# Shaping a nanobody against a nucleotidyltransferase domain

The target, a polymerase beta nucleotidyltransferase domain-containing protein from the Patescibacteria group: MLNKNIIGQINKIVFRFLDPKRDKVFIFGSRASDKAMKFSDIDIGIETKRKIRGSTIEEIKELFEESDIPYTVDVVDFSDVSDKFKKVAKQKVIYLN

The starting nanobody: EVQLVESGGGVVQPGGSLRLSCAASGSISSNNRMAWYRQAPGKQRELVALIFSDGDTYSADSVKGRFTISRVNAKDTVYLQMNSLRPEDTALYYCYMADLESDDYPDYWGQGTLVTVSS

A model of the two together, with the target as the first chain:
């Protein structure tokens, strides 16, 4: 669904702010589950053992808006969501690291 | 622990220029990013510009082409060159640093330096 160039751009942006050895980043939602429409948003989940600062999430979103990625990219901090949401969303994910 | 001290704010007429400085001191990691944020009265604090330790930068659309962020790693100092200033740039400008080496990813804020653009 998403091509390798877009995945590479996502990876490059996200890991300017996060550590690939300590933080997990993945695509979830319609893009992970073969249900994506042609122009569906990209949903990025971040999972860490610590709470990510709110400013960090906003900075990541700003860099996605500056990028050449032709889709809206949404970023969700999975340390800050309910366990029920986490269980449903992680039924099918594509890990970036 | 890191302390950030801003300087260079002041009153300037529209079209003028100012250069903000932020000196960082304390236990500064080699893997960090620095930024300028601003907050105008009655508004939310917003990212103005961001610089990584390798020198890559980002500037918000509202200041792109007018403001330039730079840093001198040997001095642990970040600068914001502000040109073609407008009344809507009036705000309290904050220096920010985020540390990527510590397990808890701490961040630090300065006290702010006031920039007023008015005739």
């Amino acid at each position: 669904m998403l091509n390798k160039n877009i995945i590479g751009q996502i990876n490059k942006i996200v890991f300017r702010f996060l550590d690939p050895k300590r933080d997990k980043v993945f695509i979830f939602g319609s893009r992970a589950s073969d249900k994506a429409m042609k122009f569906s948003d990209i949903d990025i989940g971040i999972e860490t053992k610590r709470k990510i600062r709110g400013s960090t999430i906003e900075e990541i979103k700003e860099l996605f808006e500056e990028s050449d990625i032709p889709y809206t990219v949404d970023v969700v901090d999975f340390s800050d969501v309910s366990d029920k949401f986490k269980k449903v969303a992680k039924q099918k994910v594509i890990y970036l690291n | 622990e890191v302390q950030l001290v801003e300087s260079g704010g002041g009153v300037v007429q529209p079209g003028g220029s100012l250069r903000l400085s932020c000196a960082a001191s304390g236990s500064i990691s080699s893997n960090n990013r620095m930024a300028w944020y601003r907050q105008a009265p009655g508004k939310q604090r917003e990212l103005v510009a961001l610089i990584f330790s390798d020198g890559d930068t980002y500037s918000a659309d509202s200041v792109k082409g007018r403001f330039t962020i730079s840093r001198v790693n040997a001095k642990d100092t970040v600068y914001l060159q502000m040109n073609s200033l407008r009344p809507e740039d009036t705000a309290l400008y904050y220096c920010y640093m985020a540390d990527l080496e510590s397990d808890d990813y701490p961040d630090y804020w300065g006290q702010g330096t006031l920039v007023t653009v008015s005739s």

The site spans the target's helical residues Arg16, Phe17 and Ser55 through Glu66, plus loops carrying Asp19, Arg22, Asp23, Arg50 and Arg53. Nothing here has been made or assayed; all structures and binding effects are computed. Every mutation is in the nanobody, numbered sequentially, and each mutant is compared with its parent, the best design so far.

## The binding loops around the target's Phe17

What happens with tyrosine in place of Asn32 and isoleucine in place of Ala98?

Prediction: Binding is impaired. Neither original residue, in CDR1 and CDR3 respectively, steadily touches the target, yet the mutant has no reliable docking position. Added bulk may disturb the loops.

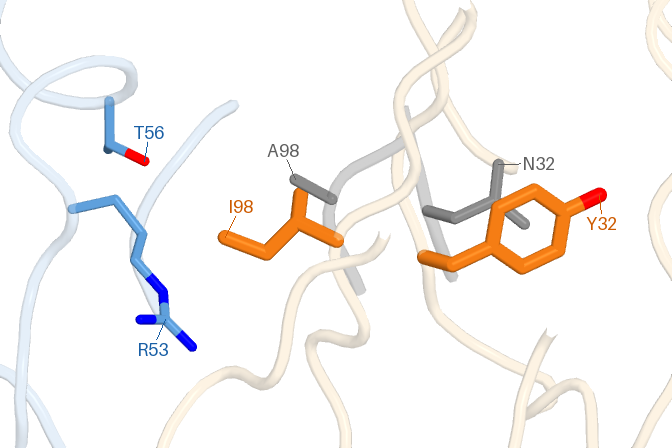
Tyr32 and Ile98 with target Arg53 and Thr56; close-ups show old side chains gray, new ones orange and target residues blue. In every panel, a dashed line is a polar contact in that particular model; the text follows the consensus of the predictions, so the two can differ.

How about tyrosine in place of Leu50 and phenylalanine in place of Tyr105?

Prediction: Binding falls sharply, and placement becomes uncertain. In the parent, CDR2's Leu50 rests against target Phe17 and Glu59, while CDR3's Tyr105 hydrogen-bonds to target Asp23, Arg50 and the Asp19 backbone. Either crowding at 50 or the missing hydroxyl at 105 could be responsible.

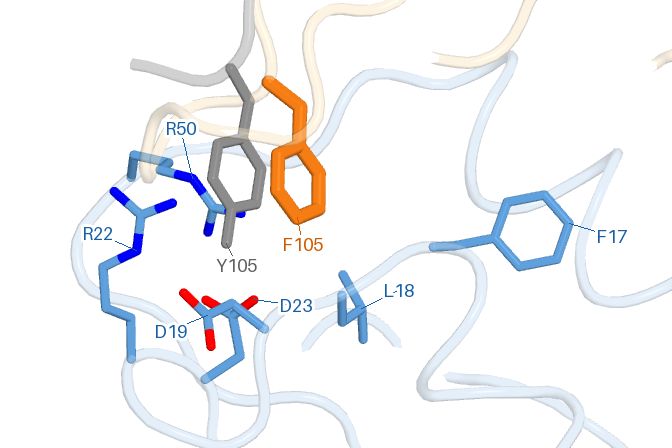
Phe105 overlaid on the parent's pose, near target Phe17, Asp19, Asp23 and Arg50.

And smaller residues, serine in place of Leu50 and aspartate in place of Tyr105?

Prediction: The mutant badly underperforms in silico, with no dependable pose. Serine offers target Phe17 little hydrophobic surface, and aspartate would bring negative charge toward target Asp23. Both may hurt.

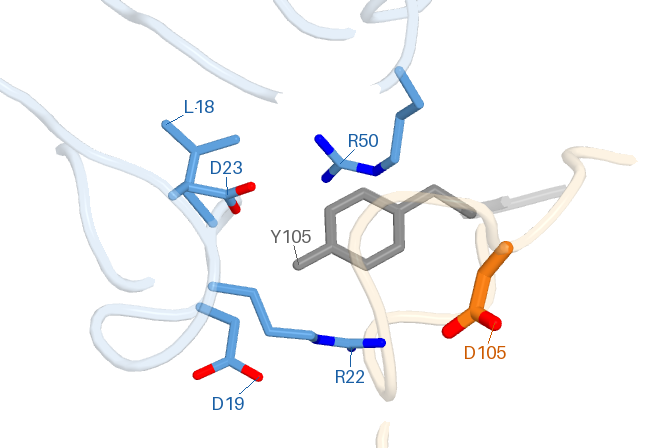
Asp105 overlaid on the parent's pose, near target Asp19, Arg22, Asp23 and Arg50.

What about glutamine in place of Arg33 and isoleucine in place of Tyr105?

Prediction: Binding is greatly diminished, and docking is unresolved. The parent's Arg33 lies against target Phe17, hydrogen-bonds to Thr56 and forms a salt bridge with Glu59. Glutamine lacks that charge and isoleucine lacks tyrosine's hydroxyl, so the blame cannot be assigned.

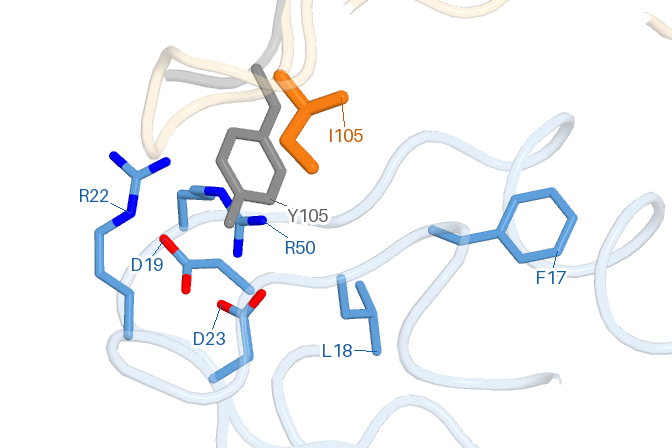
Ile105 overlaid on the parent's pose, near target Phe17, Asp19, Asp23 and Arg50.

## Position 58 and the acidic helix

How does isoleucine in place of Tyr58 fare?

Prediction: It impairs binding and leaves the pose in doubt. CDR2's Tyr58 covers target Glu62, Leu63 and Glu66, hydrogen-bonding to Glu62. A purely hydrocarbon side chain probably suits this acidic surface poorly.

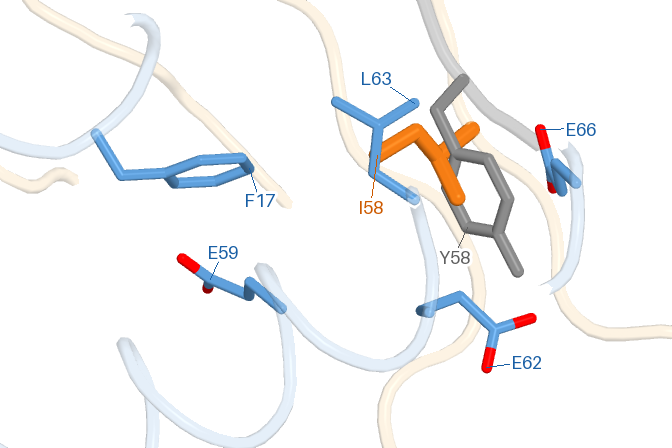
Ile58 with target Phe17, Glu59, Glu62, Leu63 and Glu66.

What about histidine in place of Tyr58 and methionine in place of Leu100?

Prediction: Binding improves, making this the new parent. His58 gives up target Glu62 but stays against Leu63 and Glu66, hydrogen-bonding to the latter. Met100 keeps leucine's contact with target Phe17, though the backbone bond to Arg22 is absent in this model. A polar ring plausibly fits the helix, but either mutation could supply the gain.

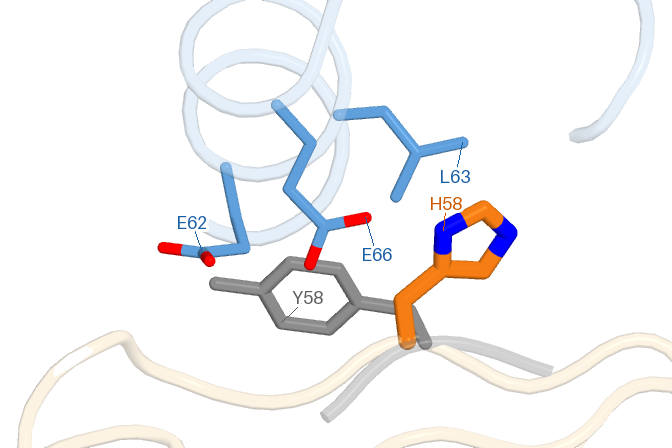
His58 with target Glu62, Leu63 and Glu66.

## CDR3 and its surroundings

On this parent, what follows from glutamine in place of Arg33 and phenylalanine in place of Tyr105?

Prediction: Binding drops steeply, with no trustworthy pose. The mutant lacks both the charge that pairs with target Glu59 and the hydroxyl that can bond to the Asp19–Asp23 loop. Their separate costs remain unknown.

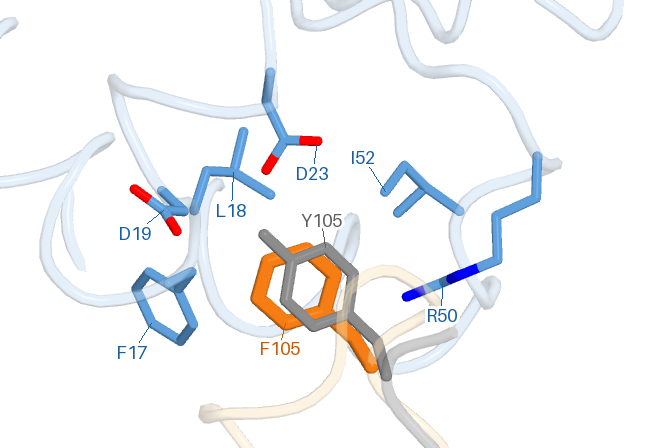
Phe105 overlaid on the parent's pose, near target Asp19, Asp23, Arg50 and Ile52.

What does leucine in place of Tyr96 do?

Prediction: It boosts binding greatly and is carried forward. Tyr96, at the base of CDR3, touches and hydrogen-bonds to target Ser55; leucine only grazes Ser55 and Glu59. Elsewhere, the nanobody's Asp61 gains a backbone hydrogen bond with target Glu66, and its Asp103 a salt bridge with target Arg50. Removing the ring may let the whole interface settle better.

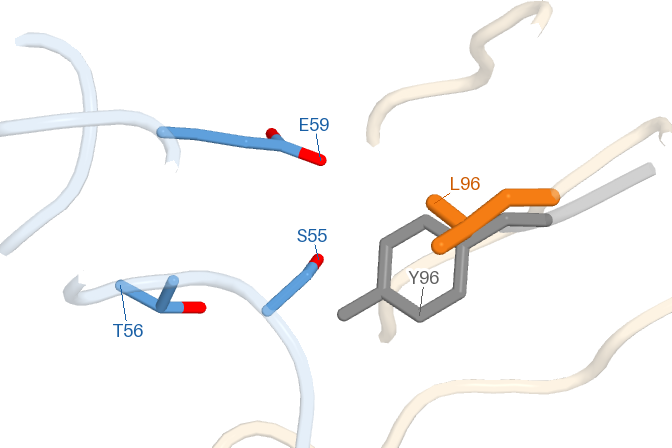
Leu96 with target Ser55, Thr56 and Glu59.

What comes of glutamate in place of Asp104?

Prediction: Binding is severely reduced. Asp104 forms salt bridges with target Arg50 and Arg53 and pairs backbones with Arg53, which glutamate scarcely reaches. The charge is the same, so the extra methylene probably spoils the loop's geometry.

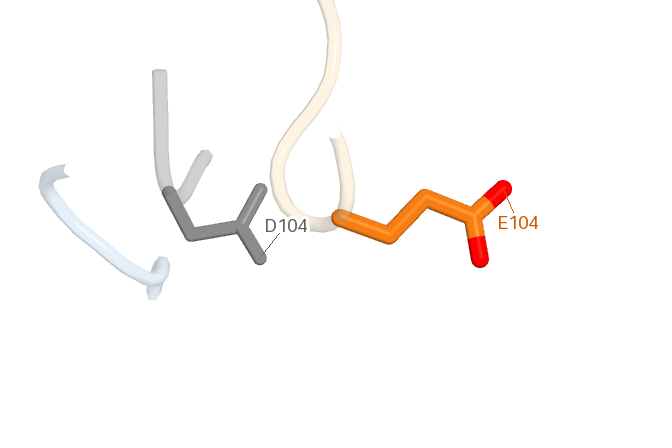
Glu104 in place of Asp104, with the parent overlaid on the mutant's pose.

What about threonine in place of Ala98 and arginine in place of Ser102?

Prediction: This mutant outperforms in silico and becomes the parent. The contacts do not explain why. Thr98 only brushes target Ser55 and Thr56, while position 102 trades a faint touch on target Arg22 for a like charge near Arg50. The nanobody's Asp104 also loses target Arg53.

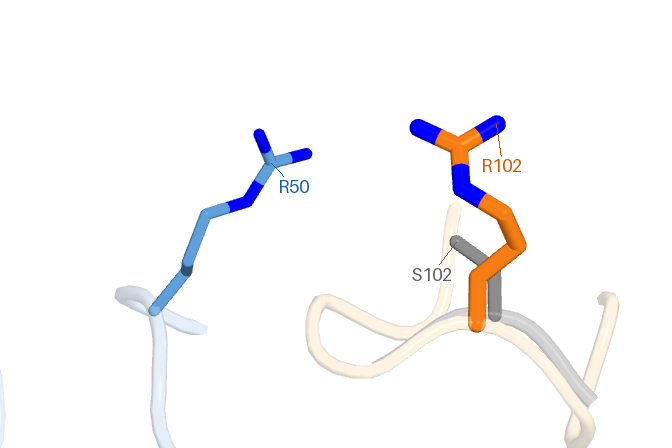
Arg102 with target Arg50.

## The helical face and neighboring loops

How does phenylalanine in place of Leu50 fare?

Prediction: It diminishes binding. The ring keeps target Phe17 and Glu59 and adds Glu62 and Leu63. However, the nanobody's Tyr37 no longer rests on Glu59, and its Asp61 loses the backbone bond with Glu66. The bulk may displace neighbors.

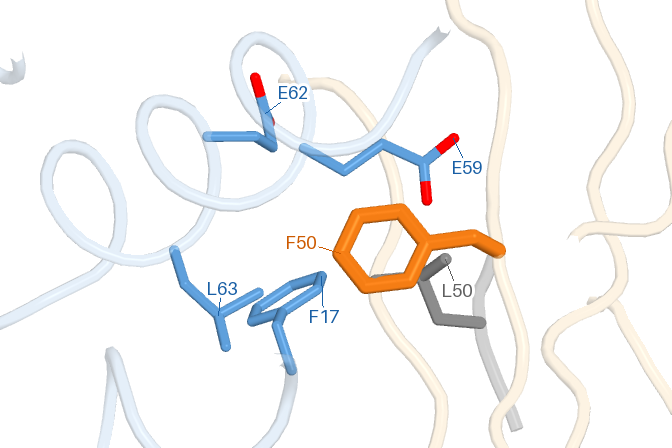
Phe50 with target Phe17, Glu59, Glu62 and Leu63.

What happens with glycine in place of Asp107?

Prediction: Binding is heavily impaired. CDR3's Asp107 sits against target Gly54 and Ser55, hydrogen-bonding to the serine's side chain and backbone. Glycine merely skims Arg53, and the nanobody shifts, suggesting that the carboxylate anchors it at the start of this helix.

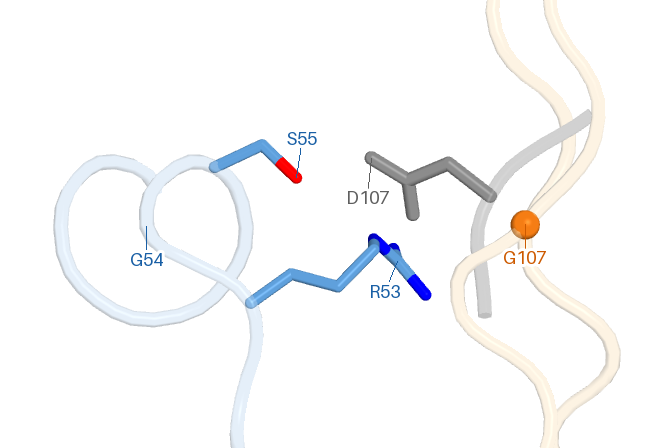
Gly107 with target Arg53, Gly54 and Ser55.

And tryptophan in place of Tyr105?

Prediction: The mutant underperforms by a wide margin in silico. Tyr105 here hydrogen-bonds to target Arg22, Asp23 and the Asp19 backbone. Tryptophan touches Phe17, Leu18, Asp19 and Arg50 and gains a backbone bond with Arg53, but loses tyrosine's bonds, while the nanobody's Met100 leaves Phe17. This lone mutation suggests a need for a hydroxyl on a ring, consistent with every earlier replacement.

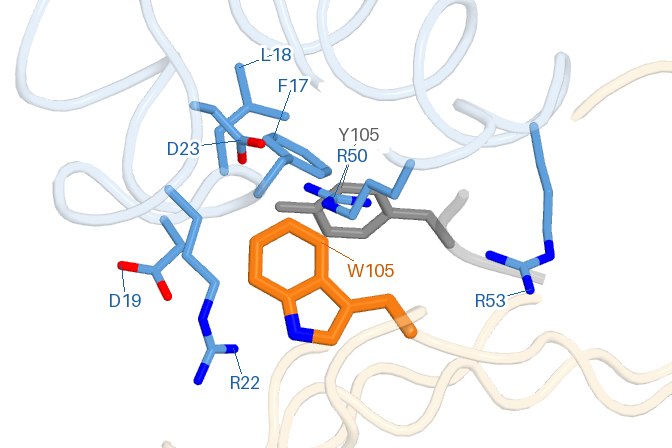
Trp105 with target Phe17, Asp19, Arg22, Asp23, Arg50 and Arg53.

## Along CDR2

What does tyrosine in place of Thr57 do?

Prediction: Binding is essentially unchanged, and the parent stays. Threonine hardly meets target Arg16 and tyrosine makes no lasting contact, so this position seems peripheral.

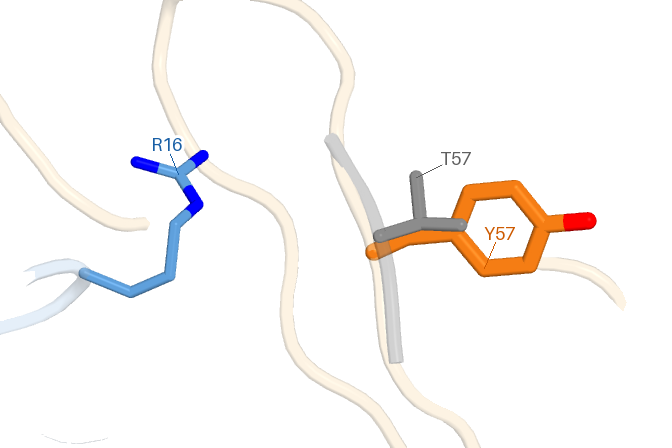
Tyr57 with target Arg16.

How about threonine in place of Ser59?

Prediction: Binding holds about level, so the parent is kept. Both residues only graze target Glu66. The nanobody's Tyr105 loses its packing against target Asp23, with no evident cost.

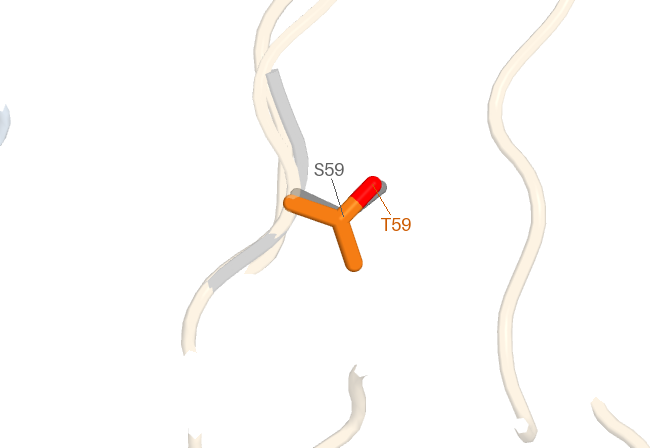
Thr59 in place of Ser59.

What follows from phenylalanine in place of Leu50 and leucine in place of Phe52?

Prediction: Binding is reduced. Phe50 adds target Leu63 to its contacts, but Leu52 keeps only target Arg16, losing Phe17. Since Phe50 also underperforms alone, the effect of Leu52 is unclear.

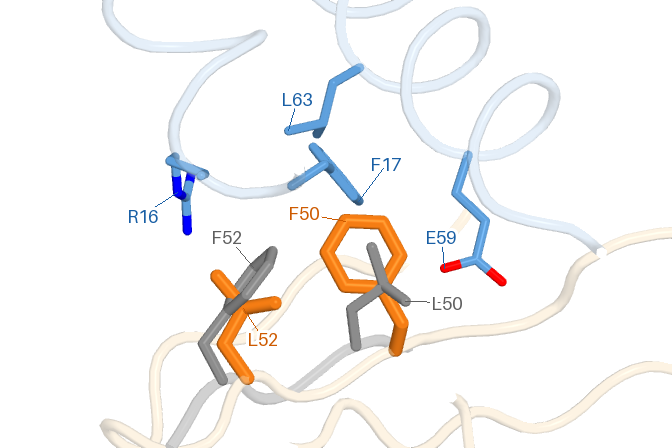
Phe50 and Leu52 with target Arg16, Phe17, Glu59 and Leu63.

## What the target asks of a binder

The best design carries His58, Leu96, Thr98, Met100 and Arg102. It has a confidently modelled interface and is predicted to bind far better than the start.

Its sequence: EVQLVESGGGVVQPGGSLRLSCAASGSISSNNRMAWYRQAPGKQRELVALIFSDGDTHSADSVKGRFTISRVNAKDTVYLQMNSLRPEDTALYYCLMTDMERDDYPDYWGQGTLVTVSS

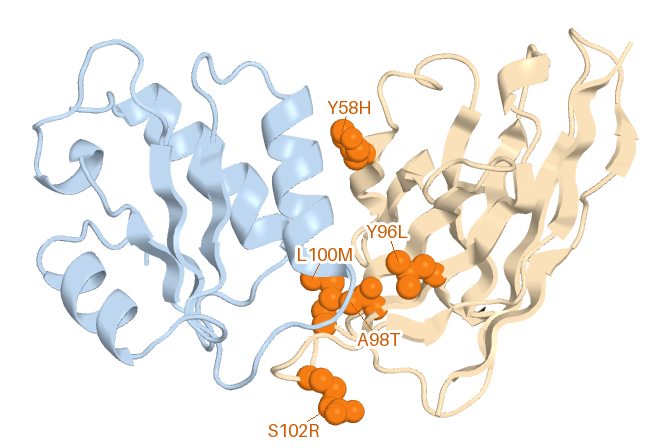
The final complex, target pale blue and nanobody pale orange, with mutated side chains as orange spheres.

The predictions favor hydrophobic cover for target Phe17, supplied by the nanobody's Leu50, Phe52 and Met100, with polar partners around it. Arg33 and Tyr37 meet target Glu59, Asp56 pairs with target Arg16, and His58 offers target Glu66 a polar ring, though none of these is shown to be beneficial in isolation.

The clearest preferences lie in CDR3: leucine over tyrosine at 96, a short acid at 104 for target Arg50, tyrosine at 105 for the target's Asp19–Asp23 loop, and aspartate at 107 for target Ser55. The predictions argue against an aromatic ring at 50, isoleucine at 58, and lengthening Asp104 or enlarging Tyr105, even when a larger side chain reaches new parts of the target.